# Mutating a minibinder against a bacterial thioesterase superfamily protein

Target, a bacterial thioesterase superfamily protein: MIEWDLPNVHHLQVVVPKQAIDVMGHVNNTEYLRFMEQIAWHHTQALGLGWDKYQQLNRGMVARRTEVDYLAPAFEGESLLVGTWIVENDERISITRRYQIIRESDGLTLLRGRTRWVCVALDSGKPRRMPPEFLSGYQLTARED

Starting minibinder, 63 residues: MLTETEKETLKEFVKILKENPGASMKKILKKMEEYMQKNFGEDWTAIYIIRLYVAALEIVKSQ

Computed backbone of the complex, before any changes:
Amino acid sequence: MIEWDLPNVHHLQVVVPKQAIDVMGHVNNTEYLRFMEQIAWHHTQALGLGWDKYQQLNRGMVARRTEVDYLAPAFEGESLLVGTWIVENDERISITRRYQIIRESDGLTLLRGRTRWVCVALDSGKPRRMPPEFLSGYQLTARED
Amino acid sequence: MLTETEKETLKEFVKILKENPGASMKKILKKMEEYMQKNFGEDWTAIYIIRLYVAALEIVKSQ
């Protein structure tokens, strides 16, 4: 049974490829970070905030802080459900995402993560206030309790 | 911490910035997209580009 920590998760299925496996025979921790980037970008696009919009607005989001609990290993060929939520939006400069990665075969949570994303001007890389399009687009998908 | 591939990408992004002084953001990002397409096909995200682009901007500014 698949149990997400919060309602309204945005998720994708990822089948663990051979190149994600380290010398220990399981998924490299850096590959979990790639999965988190993938789901964050996929969700951002689903919210209507794609690369063209970022460039038009001269704004992007960069992860300022990442926290991860690596709870169990995954192996080549396993089907993982990679999920994210937006759980905070400070309505000025930042949003917070949570993540959960679940192995589909047994419902085991393999990872829980959290990122704080800061809005930057693309032309300078410096922090800058989110434009109205980001404020309305990066809507909360779940509240933490 | 950057992977070896990310370190290589960052080096190229720094080179693009240094070789194109005064170029517009759109021109710079287009060149970085071209590098990603050539080396990774469609296996990249805008988040990846932005992360390394911002890091490259900081490196060039500090020199």

The target site combined aromatic and aliphatic residues (W41, W51, Y54, M61, W117), polar helix positions (R34, E37, Q38, Q55) and a loop running from L122 to K126. The starting binder met it with helix 2, helix 3 and the loop between them.

All structures and binding outcomes here came from computation rather than measurement. Each mutant was made from, and compared with, the best design at that point, called the baseline.

## 1. L29F+K61R

The L29F+K61R mutant showed greatly improved predicted binding and became the baseline. In binder helix 2, F29 kept leucine's contacts with target W51 and Q55 and also reached L122. Near the end of helix 3, K61 had sat close to the similarly charged target K126, whereas R61 hydrogen-bonded to the backbone of target S124. Fuller packing, eased repulsion or both could have contributed.

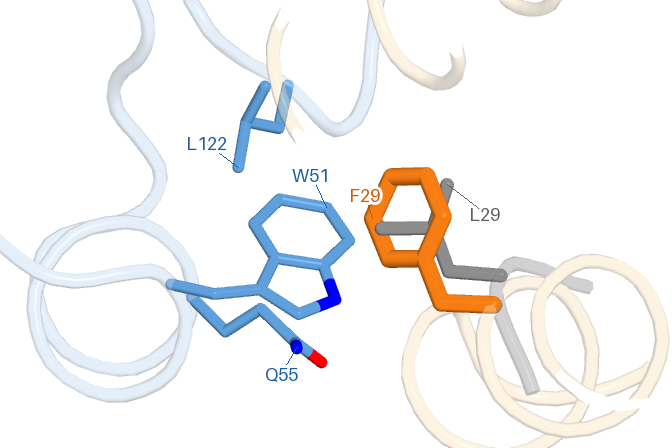
L29F beside target W51, Q55 and L122, with the old side chain gray, the new one orange and target residues blue. These views use one predicted model apiece and draw its polar contacts as dashes; only those that persist from model to model count as bonds in the text.

## 2. I50S+R51N

Computationally, the binder carrying I50S+R51N bound far less favorably than the baseline and was dropped. In helix 3, I50 had nestled against target W51, Y54 and L122, while R51 formed a salt bridge with target E37. The mutant could not be placed reliably, so its contacts were unknown. A small, polar serine probably suited that hydrophobic patch poorly, though it was not tested alone.

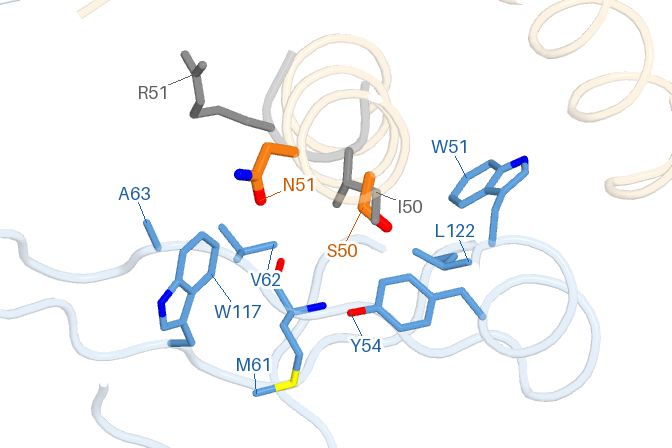
I50S+R51N with target residues including W51, Y54, W117 and L122.

## 3. V54Y

For V54Y, predicted affinity declined sharply, and valine stayed. This helix 3 residue had only grazed target V62 and G125. Tyrosine lay against target V120, L122 and G125 and hydrogen-bonded to the A121 and L122 backbone. However, binder Y53 lost its hydrogen bond and packing with target L122, and binder T3 left target T30. The large ring apparently made its contacts at the expense of existing ones.

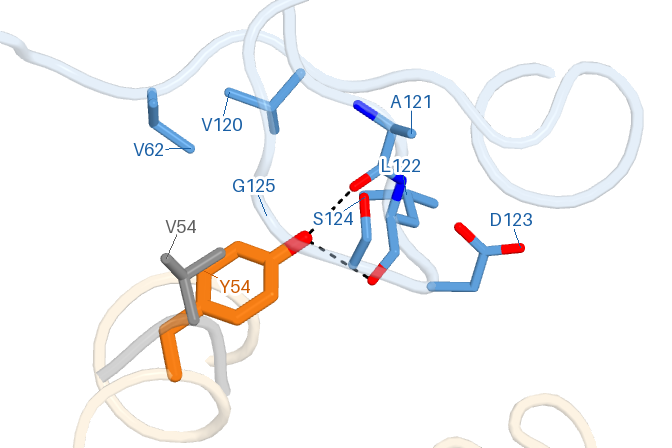
V54Y with target V62 and the stretch from V120 to G125.

## 4. R51K

The R51K mutant showed essentially unchanged predicted binding and was not kept. Lysine preserved the positive charge on helix 3 but lost the salt bridge to target E37 and found no stable partner. The bridge therefore seemed dispensable, pointing to I50S as the likelier problem in mutant 2.

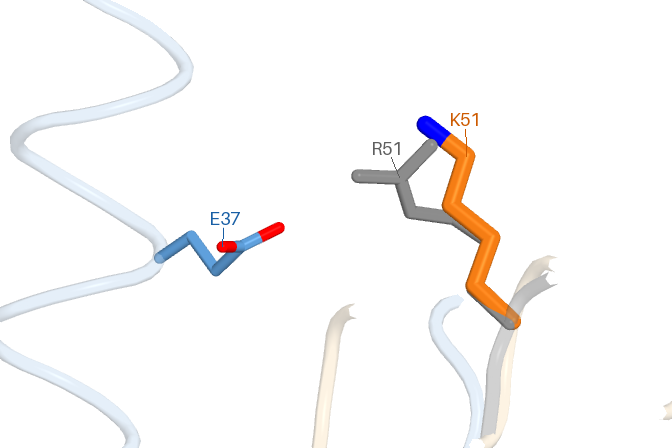
R51K with target E37.

## 5. Y48R+R61W

The binder carrying Y48R+R61W was computed to bind less favorably, so the baseline stood. In helix 3, Y48 had only brushed target E37. R48 packed against it and formed a salt bridge, but also approached the positive target R34. Binder W61 rested on target S124 without arginine's hydrogen bond. Either the repulsion or the tryptophan may have outweighed the added contacts, which included binder T45 with target E37 and binder I49 with target W51.

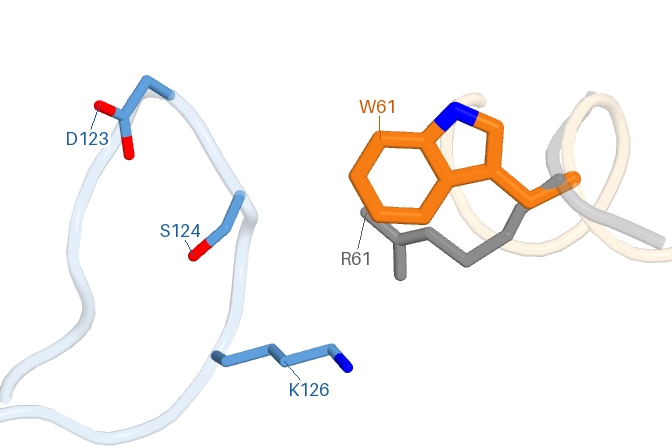
R61W with target D123, S124 and K126.

## 6. D43T+Y53K

For D43T+Y53K, modelled affinity fell steeply, and neither mutation was retained. D43, in the binder's loop, had formed a salt bridge with target R34. Y53, in helix 3, had covered target L122 and hydrogen-bonded to its backbone. No trustworthy binding arrangement emerged for the mutant, leaving it unclear whether losing the acid or replacing the ring with a flexible cation cost more.

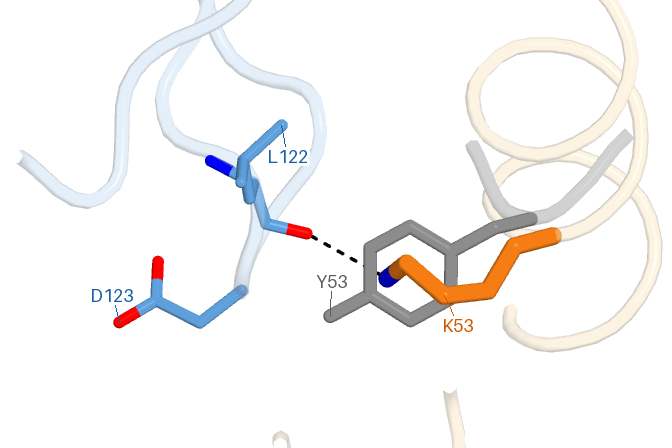
Y53K with target L122 and D123.

## 7. T45Y+V54S

The T45Y+V54S mutant showed greatly reduced predicted binding and was discarded. In the binder's loop, Y45 kept threonine's contact with target W41 and added Q38, while S54 met target S124 in place of V62 and G125. Several contacts formed along helix 3, but binder M25 lost target L122 and D123, and binder T3 lost target T30. This suggested a shift in how the binder sat, which either mutation could have caused.

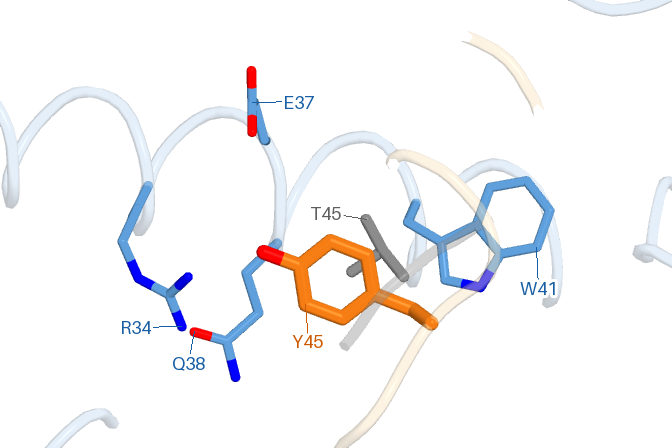
T45Y with target R34, E37, Q38 and W41.

## 8. K26R+A46P

Computationally, K26R+A46P bound more favorably and became the baseline. In helix 2, R26 leaned on target Q55, which lysine had scarcely reached. P46 lay against target W41 and W51, as alanine had. Proline is well tolerated at the start of a helix, and here it may have steadied helix 3 while offering the tryptophans more nonpolar surface. Neither mutation was tested alone.

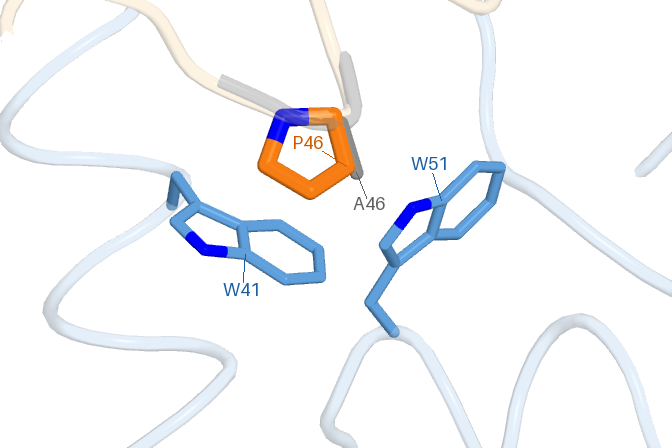
A46P with target W41 and W51.

## 9. R26M

For R26M, predicted affinity held steady, and arginine stayed. Methionine contacted target Q55 as arginine had, suggesting that binder position 26 did not need a positive charge.

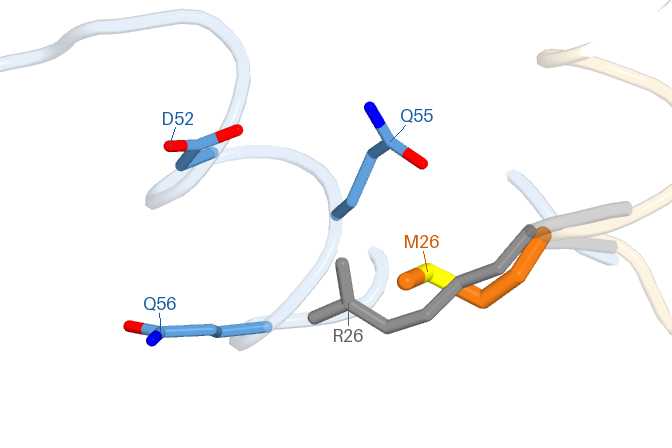
R26M with target D52, Q55 and Q56.

## 10. I47L

The I47L mutant showed improved predicted binding and was carried forward. In helix 3, leucine retained isoleucine's contacts with target E37, A40, W41 and W117 and also reached target M61. Binder T45 gained contact with target Q38. Leucine branches farther from the backbone, a shape that probably fitted this largely hydrophobic pocket better.

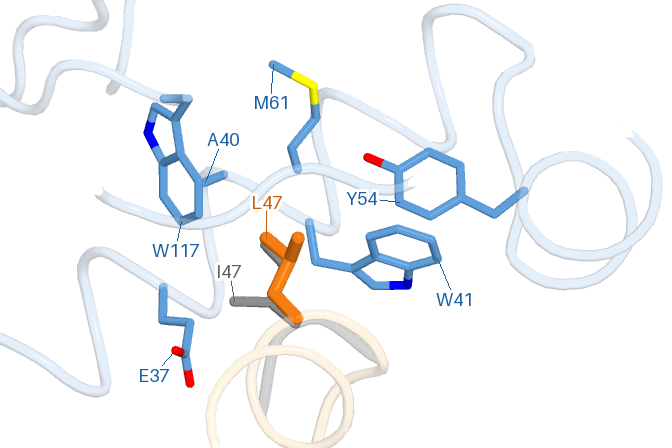
I47L with target E37, A40, W41, Y54, M61 and W117.

## 11. F29S+L57V

The binder carrying F29S+L57V was modelled as binding far less favorably and was set aside. S29 hydrogen-bonded to target Q55 but gave up the ring's packing against W51, Q55 and L122. In helix 3, the shorter V57 hardly reached target S124, where leucine had rested. Binder L47 also lost target M61. A new hydrogen bond from binder Y53 to the target D123 backbone apparently could not offset the reduced nonpolar contact.

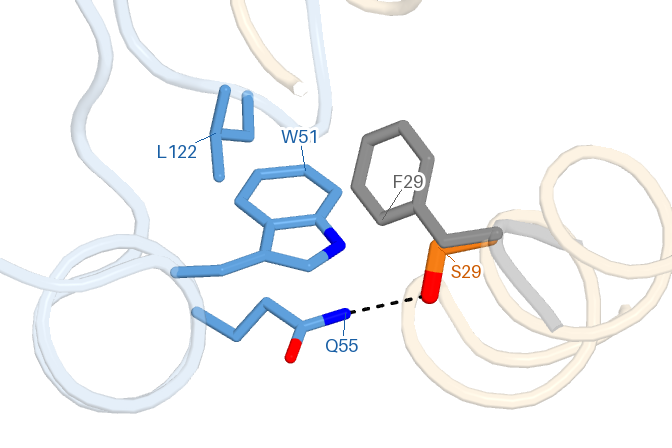
F29S with target W51, Q55 and L122.

## 12. V54G

For V54G, predicted affinity declined, and the baseline stood. Glycine lost valine's contact with target G125. Binder Y53 again let go of target L122, and binder L47 left target M61, although binder T45 gained a hydrogen bond to target E37. Taken with V54Y, this suggested that valine was a suitably sized spacer between helix 3 and the target loop.

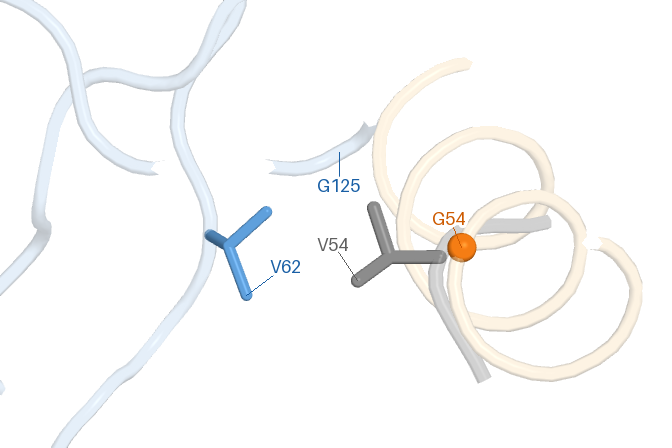
V54G with target V62 and G125.

## 13. Y53H+R61M

The Y53H+R61M mutant showed about the same predicted binding and was not adopted. Binder H53 kept the hydrogen bond to the target L122 backbone without tyrosine's packing, and methionine lay against target S124 instead of hydrogen-bonding to it. Binder M25 lost target L122, and binder L47 lost target M61. At position 53, the hydrogen bond may have mattered more than ring size.

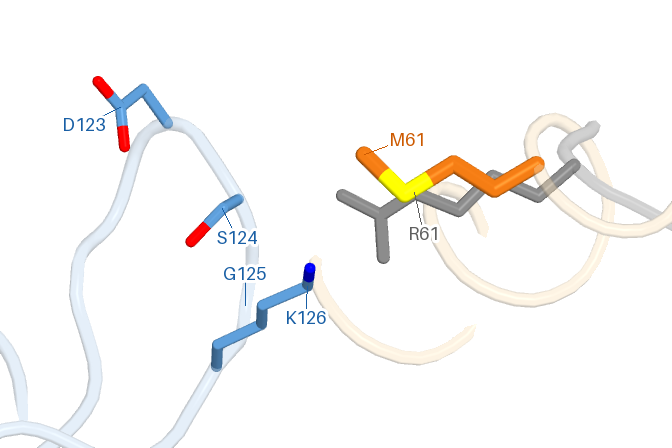
R61M with target D123, S124, G125 and K126.

## 14. F29L

Computationally, F29L bound comparably to the baseline, which kept phenylalanine. Leucine still touched target W51 and Q55 but not L122, so the ring seemed unnecessary in this background. Binder D43 lost a hydrogen bond to target Q38. Binder L47 again lost target M61 without evident cost, so that contact alone was unlikely to explain mutant 10.

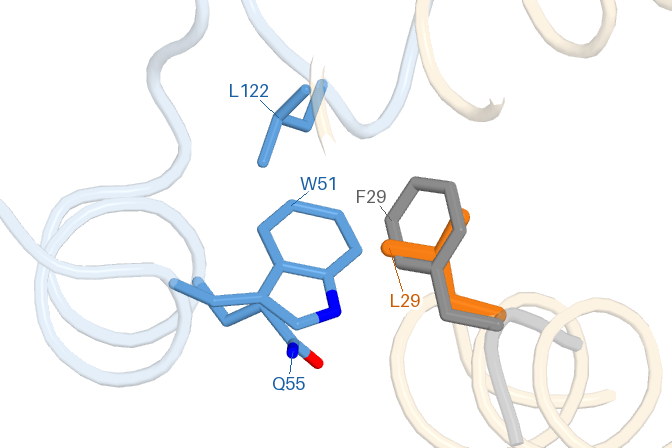
F29L with target W51, Q55 and L122.

## 15. R61G

For R61G, modelled affinity held steady, and arginine remained. Glycine gave up the hydrogen bond to the target S124 backbone and made no lasting contact. With F29 and R61 each replaceable by this stage, their added contacts did not explain the large gain in mutant 1. Removing binder K61 from beside target K126 remained a possible cause.

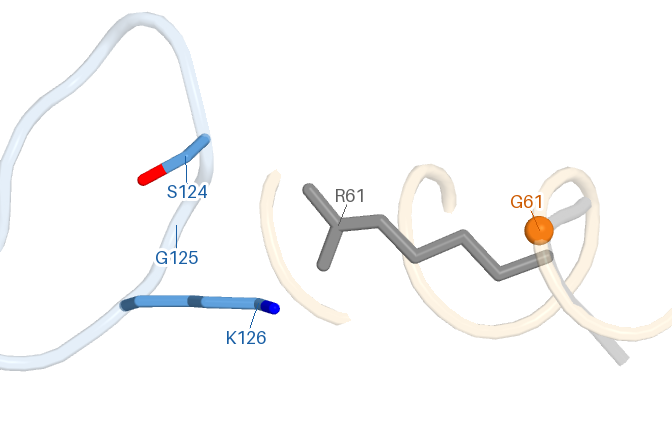
R61G with target S124, G125 and K126.

## 16. R26S

The R26S mutant showed little change in predicted binding and was not kept. In this baseline, R26 only skimmed target D52, Q55 and Q56, and serine made marginal contact with Q55. Tolerance of both methionine and serine made A46P the likelier source of the gain in mutant 8.

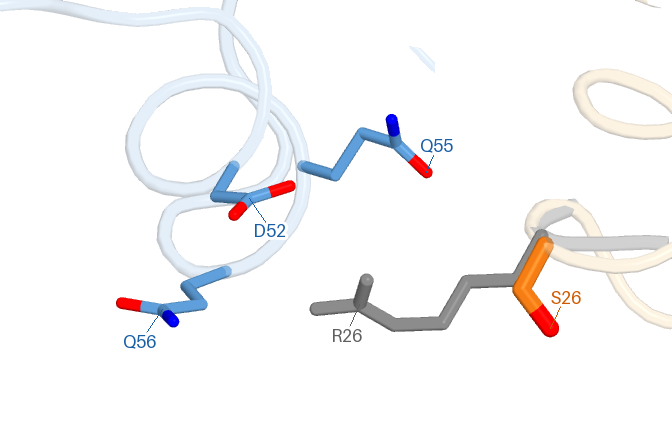
R26S with target D52, Q55 and Q56.

## Final design

The best design carried K26R+L29F+A46P+I47L+K61R. It was predicted to bind far better than the starting binder, and its interface was modelled with confidence.

Final sequence: MLTETEKETLKEFVKILKENPGASMRKIFKKMEEYMQKNFGEDWTPLYIIRLYVAALEIVRSQ

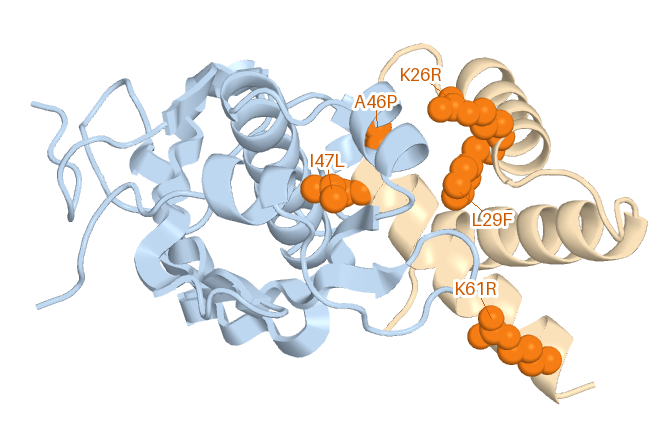
The final complex, with the target pale blue, the binder pale orange and side chains that differ from the start as orange spheres.

## What this target wants from a binder

The predictions favored a nonpolar binder face over target W41, W51, Y54, W117 and L122. That face used phenylalanine or leucine at position 29, probably proline at 46, leucine in preference to isoleucine at 47, and isoleucine at 50. Against the target loop, they favored a ring at binder position 53 able to hydrogen-bond to the L122 backbone, either tyrosine or histidine, next to a compact valine at 54.

Binder D43, paired with target R34, and binder L57, against target S124, looked worth keeping, although like I50 they were only changed alongside another mutation. Binder positions 26 and 61 tolerated varied side chains, and 51 accepted lysine.

The predictions argued against a bulky ring or glycine at binder position 54. On the weaker evidence of double mutants, they also argued against serine at 29, 50 or 54 and lysine at 53. Extra hydrogen bonds and salt bridges did not by themselves improve predicted binding, particularly when existing packing was lost.